# Designing a minibinder for the phosphohistidine phosphatase SixA

The target is SixA from Gammaproteobacteria: MRLYLVRHAEASLDAERDEERPLTERGWAQAQDVADWLCRQITGPACVVASPLLRAQHTASVMSQALGLDTVQCEPSLAPESDPLRAEQALSLLAGEGIEDLVVVSHMPLIASLYAWIAEGTLTTGDAYDLAEVRVLSIEIIAPGLGQAAGKYQPEAVEVSSDLRQFIARLTGEH

The starting binder is: MTFEGLLEEARAAGLDFPLQKRIYLRWAKQLVADGSPEATRLVRQIAKLYAELFRAWERREAARQ

Predicted complex (target, then binder):
């Protein structure tokens, strides 16, 4: 199977609570660019799982829609300050359901340490992720040190399309 | 290769974490290559043991500073 370990796209500071920070227009465009790339990589059974924080859910919803999936799985252990060992165990249980491609949307610092744990079997701070960056691990069983690097992707310059504006309006209840 | 055999090697290695990592990866890779349902379950069990040993080592290292 393949793990696509994703940092959420650019988020606004315009929110009362951190967990409610939505994506910016640029963040939505970054998420769409990555989602288009994911559609070129993924051909089999897929699942999208994300942190409960709104910016991760927004990023994941773009990816889920592009992959033709109905839902985003919500996983609390993918929150920014969560324990990477708990996150790895949660992903291992989720993958036991016959999933060939698992898209995981999370945050710094967790996502970098989670990548290092699965790829190397050590808990380092890892290499910092850029916004909307994807790092791919090829792995048979999700466990520490058993992942093999299988590529990466990140958006460069993005523009907000009319299709994406329509999707944002639908998702946010704006018309 | 048995879970009791792994526990014996892990106990003998103590908090020598580079050795613990070598023991874990050797067993885990062999069990993944086996691919049986029992081997898959055992990979998850030994991964959990390895994570606990890593945290114990990490706590010991922090206390030495």
């Amino acid at each position: 199977m393949r793990l696509y370990l994703v940092r959420h796209a650019e988020a606004s500071l315009d929110a009362e609570r951190d967990e409610e920070r939505p994506l910016t227009e640029r963040g939505w465009a970054q998420a769409q660019d990555v989602a288009d790339w994911l559609c070129r990589q993924i051909t089999g059974p897929a699942c999208v799982v994300a942190s409960p924080l709104l910016r991760a859910q927004h990023t994941a919803s773009v990816m889920s829609q592009a992959l033709g999936l109905d839902t985003v799985q919500c996983e609390p252990s993918l929150a920014p300050e969560s324990d990477p060992l708990r996150a790895e165990q949660a992903l291992s249980l989720l993958a036991g359901e016959g999933i060939e491609d698992l898209v995981v949307v999370s945050h710094m610092p967790l996502i970098a340490s989670l990548y290092a744990w699965i790829a190397e079997g050590t808990l380092t701070t890892g290499d910092a992720y850029d916004l909307a960056e994807v790092r791919v691990l090829s792995i048979e069983i999700i466990a520490p040190g058993l992942g093999q690097a299988a590529g990466k992707y990140q958006p460069e310059a993005v523009e907000v399309s009319s299709d994406l504006r329509q999707f944002i309006a639908r998702l946010t209840g704006e018309h | 290769m048995t879970f009791e055999g792994l526990l014996e090697e892990a106990r003998a290695a103590g908090l020598d974490f580079p050795l613990q990592k070598r023991i874990y990866l050797r067993w885990a890779k062999q069990l993944v290559a086996d691919g049986s349902p029992e081997a898959t379950r055992l990979v998850r069990q030994i991964a959990k043991l390895y994570a606990e040993l890593f945290r114990a080592w990490e706590r010991r290292e922090a206390a030495r500073q």

Every structure and binding outcome here comes from computer models of the complex, not from measurement.

## Binder helices 2 and 3 against the target's loops

True or false: with Val43→Ile, does the binder fall behind the starting design? False; it is predicted to bind about as well. Both side chains rest against target Ile141 from helix 3, so the extra carbon seems to fit without adding much. The working design keeps valine.

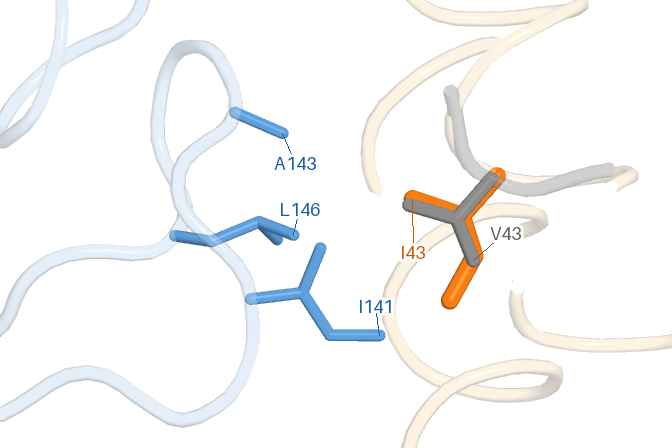
Val43→Ile, with the old side chain gray, the new one orange, and target Ile141, Ala143 and Leu146 blue. Dashes in these pictures mark polar contacts in a single prediction; the text counts only contacts that most of the models share.

Judge the Lys21→Val candidate: does binding drop? Yes, predicted binding drops steeply. The helix 2 lysine hydrogen-bonds to the backbone of target Glu120 and lies against Thr122. Short, nonpolar valine cannot make that bond, a plausible cause, though the model gives no reliable placement to inspect.

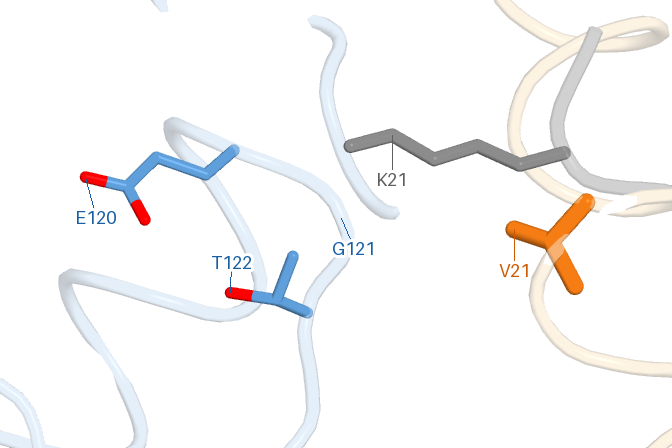
Lys21→Val beside target Glu120, Gly121 and Thr122.

What verdict would you give Tyr50→Arg? Very unfavourable; modelled binding goes far down. On helix 3, tyrosine nestles against target Trp117, Gly121 and Pro144 and hydrogen-bonds to the Gly121 backbone. The arginine complex is too uncertain to read, but a flexible, charged chain probably suits this largely nonpolar patch poorly.

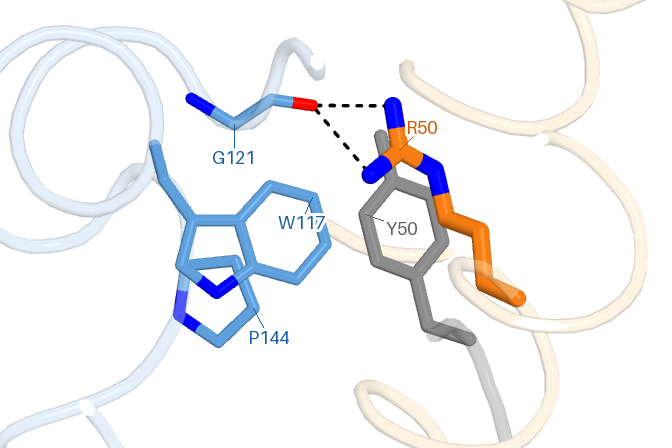
Tyr50→Arg with target Trp117, Gly121 and Pro144.

Does Val32→Arg hurt binding? Yes, it is predicted to hurt. Valine on helix 2 touches target Glu140 and Ile141. Arginine keeps Glu140 and hydrogen-bonds to the backbone of target Leu146, but gives up Ile141, while binder Ala51 loses target Trp117. The new bond apparently cannot repay the lost nonpolar packing.

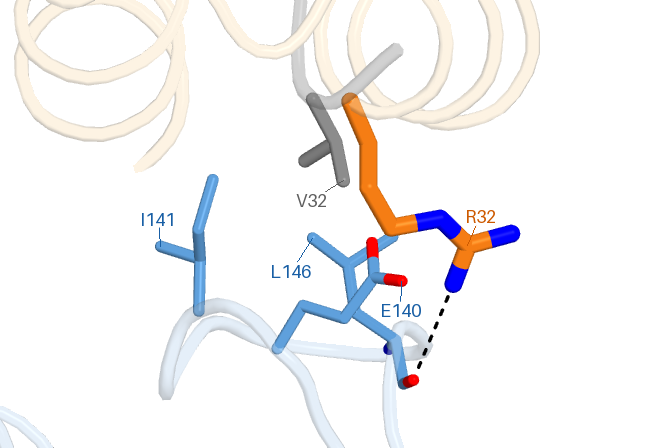
Val32→Arg near target Glu140, Ile141 and Leu146.

Does Val43→Tyr improve binding, or is it a liability? It is a severe liability in the prediction. Valine sits against target Ile141, whereas the tyrosine candidate finds no convincing docked position. A site that accepts isoleucine may lack room for an aromatic ring.

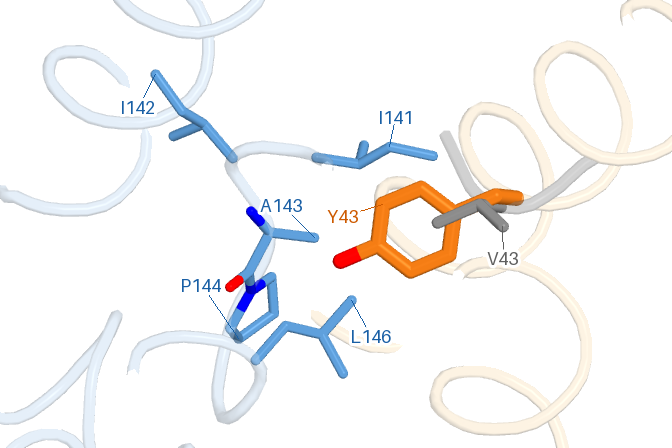
Val43→Tyr laid onto the earlier design's pose, with target Ile141, Ile142, Ala143, Pro144 and Leu146.

## Binder helix 1, behind the interface

True or false: does Leu6→Phe leave the binder weaker than the working design? False; predicted binding is far better, and the mutation is carried forward. Neither residue makes lasting contact with SixA, so contacts do not explain the gain. The larger ring might brace the binder's own helices.

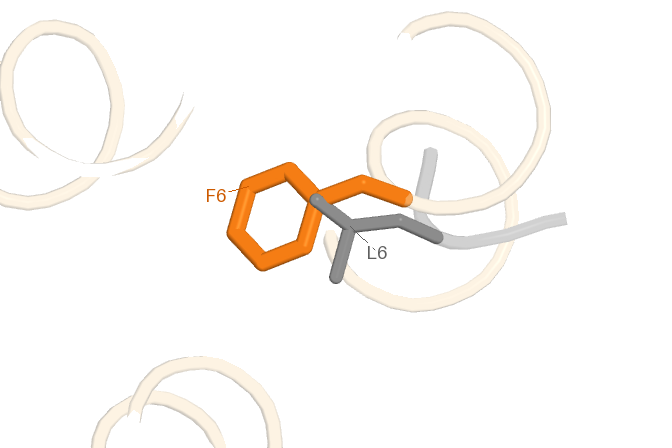
Leu6→Phe, with no target residue close enough to draw.

## Binder helix 3 around target Trp117 and Asp83

Judge Tyr50→Leu: does binding fall? Yes, computed binding falls sharply. Leucine still reaches target Trp117 and Pro144 but loses both the packing and the hydrogen bond at Gly121. Binder Phe54 also loses Trp117, and binder Lys21 shifts from target Thr122 to Gly121. Nonpolar character alone seems insufficient here.

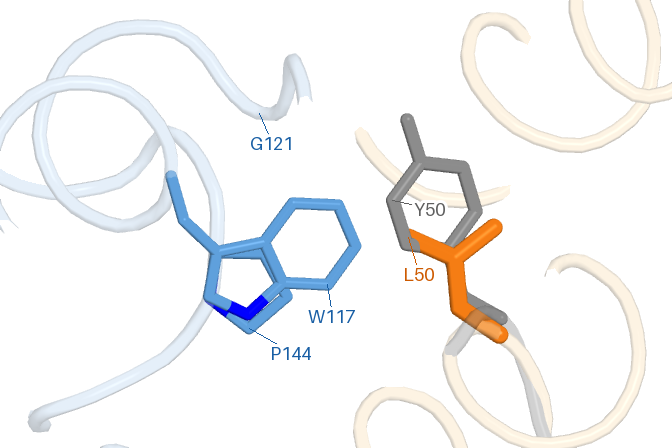
Tyr50→Leu beside target Trp117, Gly121 and Pro144.

What is your verdict on Ala51→Val? Unfavourable; expected binding goes down. Alanine fits against target Leu85 and Trp117, while valine retains only Leu85, and binder Tyr50 stops packing against target Gly121. The branched side chain may wedge the helix away from a close fit.

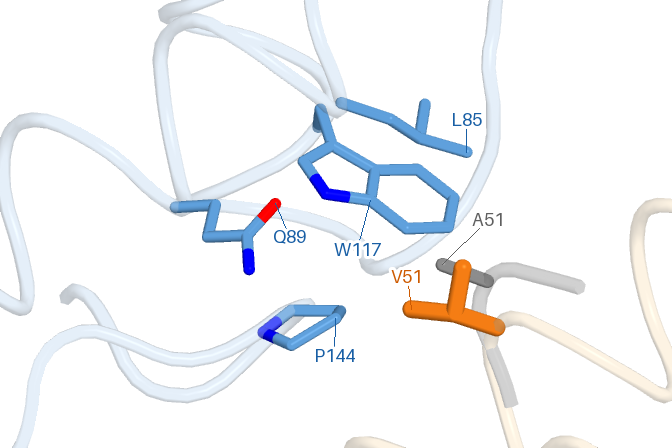
Ala51→Val among target Leu85, Gln89, Trp117 and Pro144.

Does Arg55→Glu harm binding? Yes, the model says it does. Arginine forms a salt bridge with target Asp83 and leans on Leu85. Glutamate preserves the Leu85 contact but brings a negative charge close to the aspartate, probably turning attraction into repulsion.

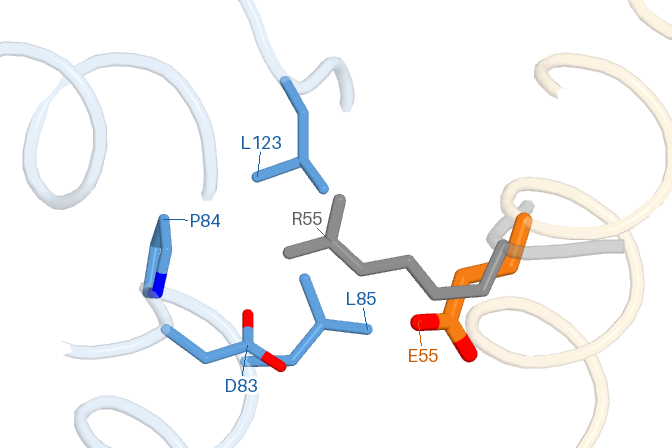
Arg55→Glu with target Asp83, Pro84, Leu85 and Leu123.

Is Arg55→His an improvement or a liability? It is a predicted liability. Histidine also touches target Leu85, but it is shorter than arginine, mostly uncharged, and makes no salt bridge to Asp83. This suggests that the attraction itself matters, beyond simply avoiding repulsion.

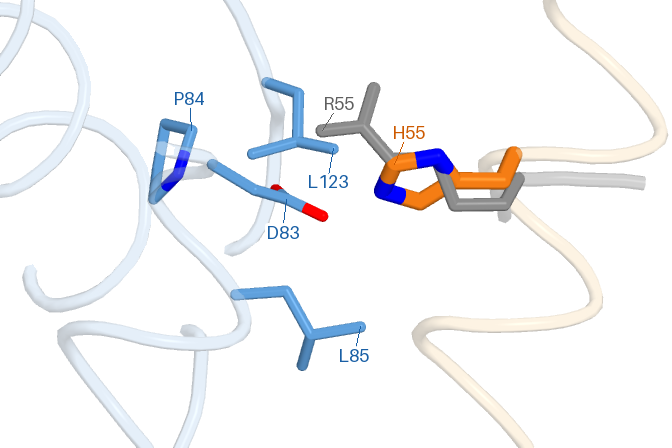
Arg55→His with target Asp83, Pro84, Leu85 and Leu123.

True or false: with Phe54→Gln, does the binder bind less well? False; modelled binding is about level. Like phenylalanine, glutamine lies against target Trp117 and Leu123, so an aromatic ring appears optional for covering them. With no clear gain, Phe54 stays.

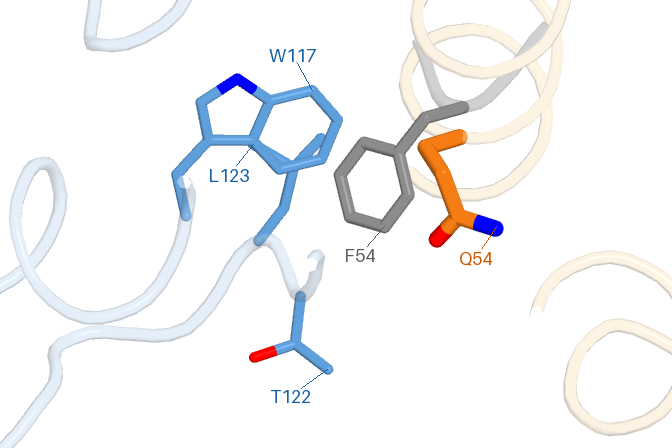
Phe54→Gln beside target Trp117, Thr122 and Leu123.

## Binder helix 1 and the face near target Leu146

Judge the Ala10→Ile candidate: does binding drop? No, predicted binding climbs, and Ile10 joins Phe6 in the working design. This helix 1 position has no persistent target contact before or after. Elsewhere, target Thr122 trades binder Lys21 for Phe54 as its packing partner. Fuller packing inside the binder could adjust its binding face, but the contacts leave the cause open.

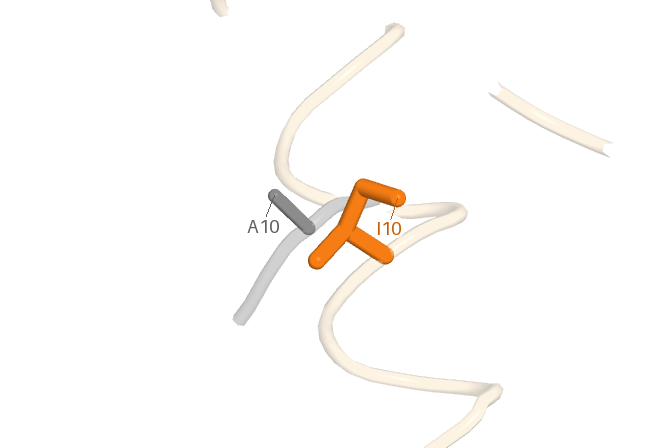
Ala10→Ile, with no target residue near enough to show.

What verdict does Val43→Leu deserve? Neutral; computed binding is flat. Leucine keeps target Ile141 and adds Leu146, while binder Ala47 parts from target Pro144. Gain and loss may cancel, and valine remains.

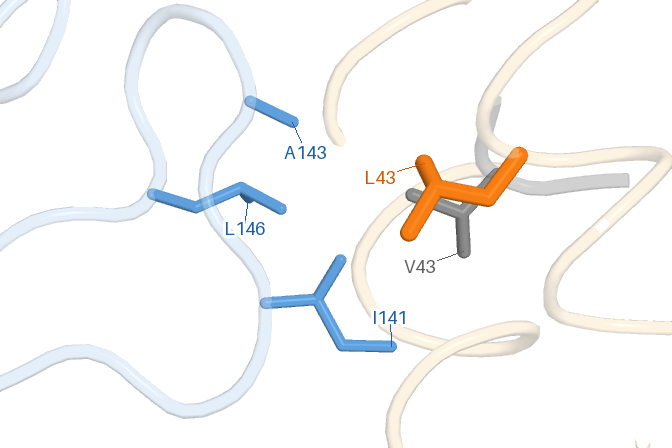
Val43→Leu near target Ile141, Ala143 and Leu146.

Does Lys29→Arg hurt binding? No, the prediction is essentially unchanged. Lysine on helix 2 only grazes target Leu146, and arginine just brushes Gly145 and Leu146. Keeping the same charge at such a marginal contact probably alters little, and Lys29 stays.

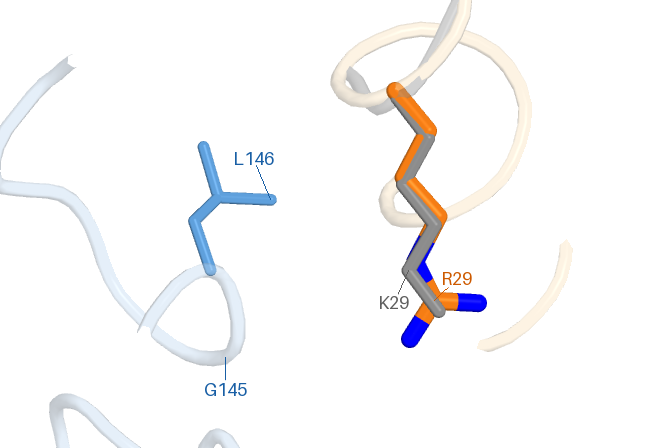
Lys29→Arg beside target Gly145 and Leu146.

## The target surface from Trp117 to Leu146

Does Phe54→Trp improve binding, or is it a liability? It is a liability in the model. Phenylalanine now contacts target Trp117, Thr122 and Leu123, and tryptophan loses Thr122. Since glutamine is tolerated in an earlier working design, the trouble may be the bulk of the double ring.

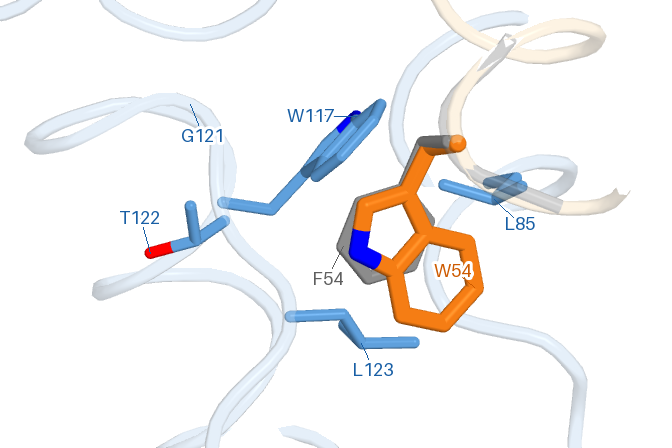
Phe54→Trp among target Leu85, Trp117, Gly121, Thr122 and Leu123.

True or false: does Tyr50→Lys fall short of the working design? True; it is predicted to bind far less well. Lysine keeps target Trp117 and Pro144 and even the hydrogen bond to the Gly121 backbone, but no longer packs against that glycine. Binder Ala51 loses Trp117, while binder Lys21 regains target Thr122. Taken with arginine and leucine, this suggests that the site needs tyrosine's broad, rigid ring, perhaps together with its hydroxyl.

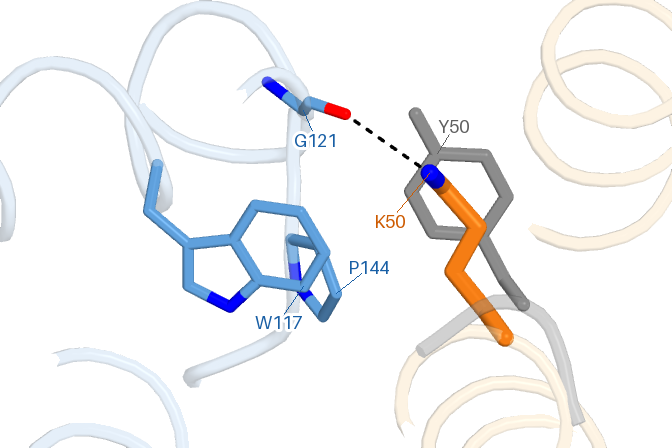
Tyr50→Lys with target Trp117, Gly121 and Pro144.

Judge Ala28→Ile: does binding decline? Yes, modelled binding declines. Either residue meets target Leu146 from helix 2, but with isoleucine, binder Val32 loses target Ile141 and binder Ala47 loses target Pro144. The added bulk probably props the surfaces apart.

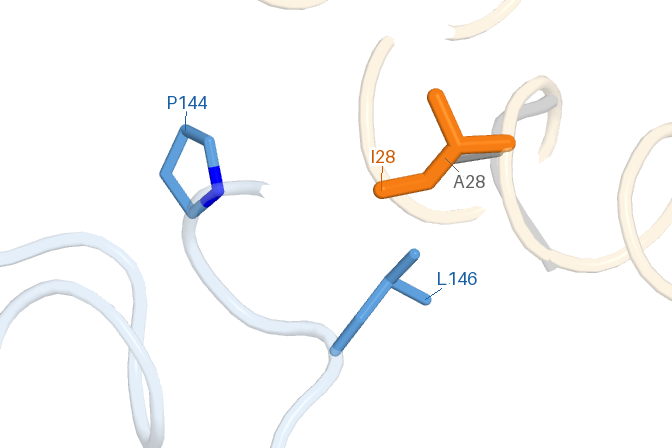
Ala28→Ile beside target Pro144 and Leu146.

## A binder loop and the edge of the interface

What verdict would you give Leu15→Asn? Neutral; expected binding holds steady. Neither side chain consistently touches SixA from this loop, which may be why a swap from nonpolar to polar matters so little. Leucine is retained.

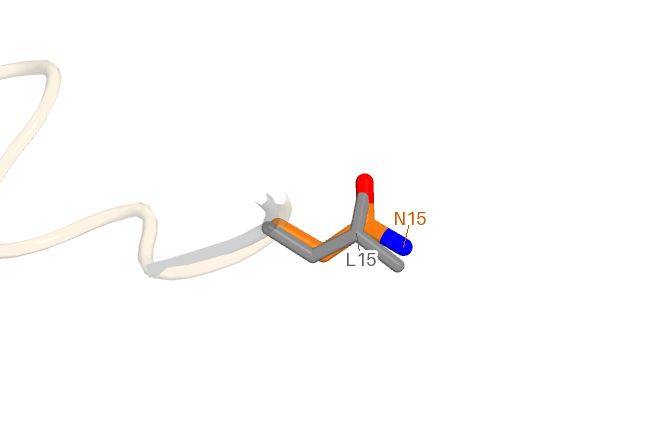
Leu15→Asn, with no target residue within drawing range.

Does Lys48→Asp hurt binding? No, predicted binding is about the same. The helix 3 lysine has no regular target partner, whereas aspartate hydrogen-bonds to target Gln89. Binder Arg44 also gains a salt bridge with target Glu88 and a hydrogen bond to the backbone of target Ile142. These polar contacts may only offset the cost of shedding water, and Lys48 stays.

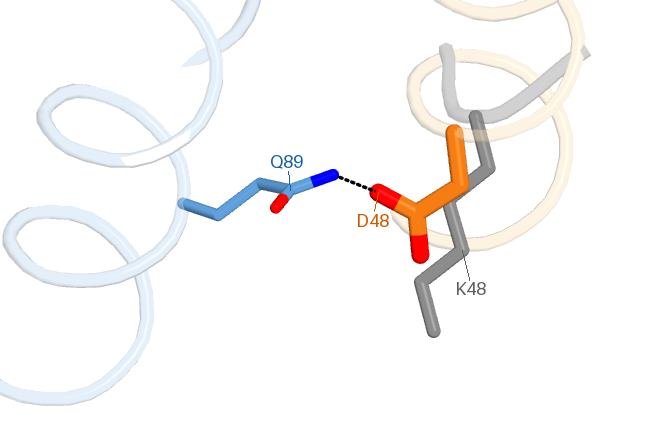
Lys48→Asp beside target Gln89.

## What SixA wants from a binder

The best design overall carries Leu6→Phe/Ala10→Ile. Its interface is modelled with confidence, and it is predicted to bind far better than the start.

Its sequence is: MTFEGFLEEIRAAGLDFPLQKRIYLRWAKQLVADGSPEATRLVRQIAKLYAELFRAWERREAARQ

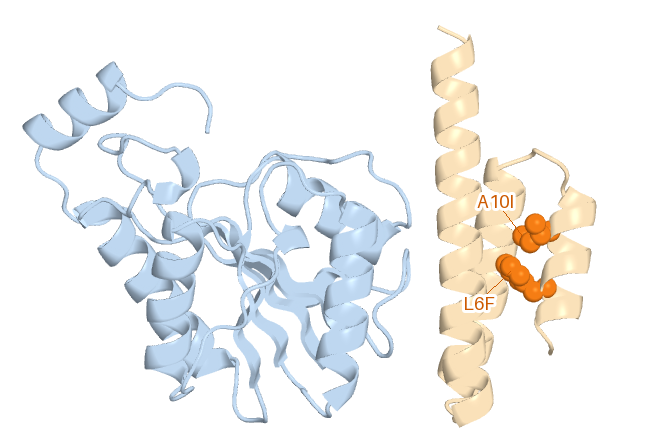
The whole final complex, with the target pale blue, the binder pale orange, and the Leu6→Phe/Ala10→Ile side chains as orange spheres.

The predictions favor a binder anchored by Tyr50, which covers target Trp117, Gly121 and Pro144 and hydrogen-bonds to the Gly121 backbone. They also favor two long, positive side chains: Lys21 to reach the backbone of target Glu120, and Arg55 to pair with target Asp83.

Around these anchors, the models prefer a close fit. Alanine suits binder positions 28 and 51, and valine suits position 32 against target Ile141. Binder position 43 accepts valine, isoleucine or leucine, and position 54 accepts phenylalanine or glutamine. Behind the interface, the larger nonpolar Phe6 and Ile10 each improve predicted binding without steadily touching SixA.

The predictions argue against replacing binder Tyr50, shortening Lys21 to valine, removing the positive charge at 55 or putting arginine at 32. They also disfavor extra bulk where the surfaces already meet: isoleucine at 28, tyrosine at 43, valine at 51 and tryptophan at 54.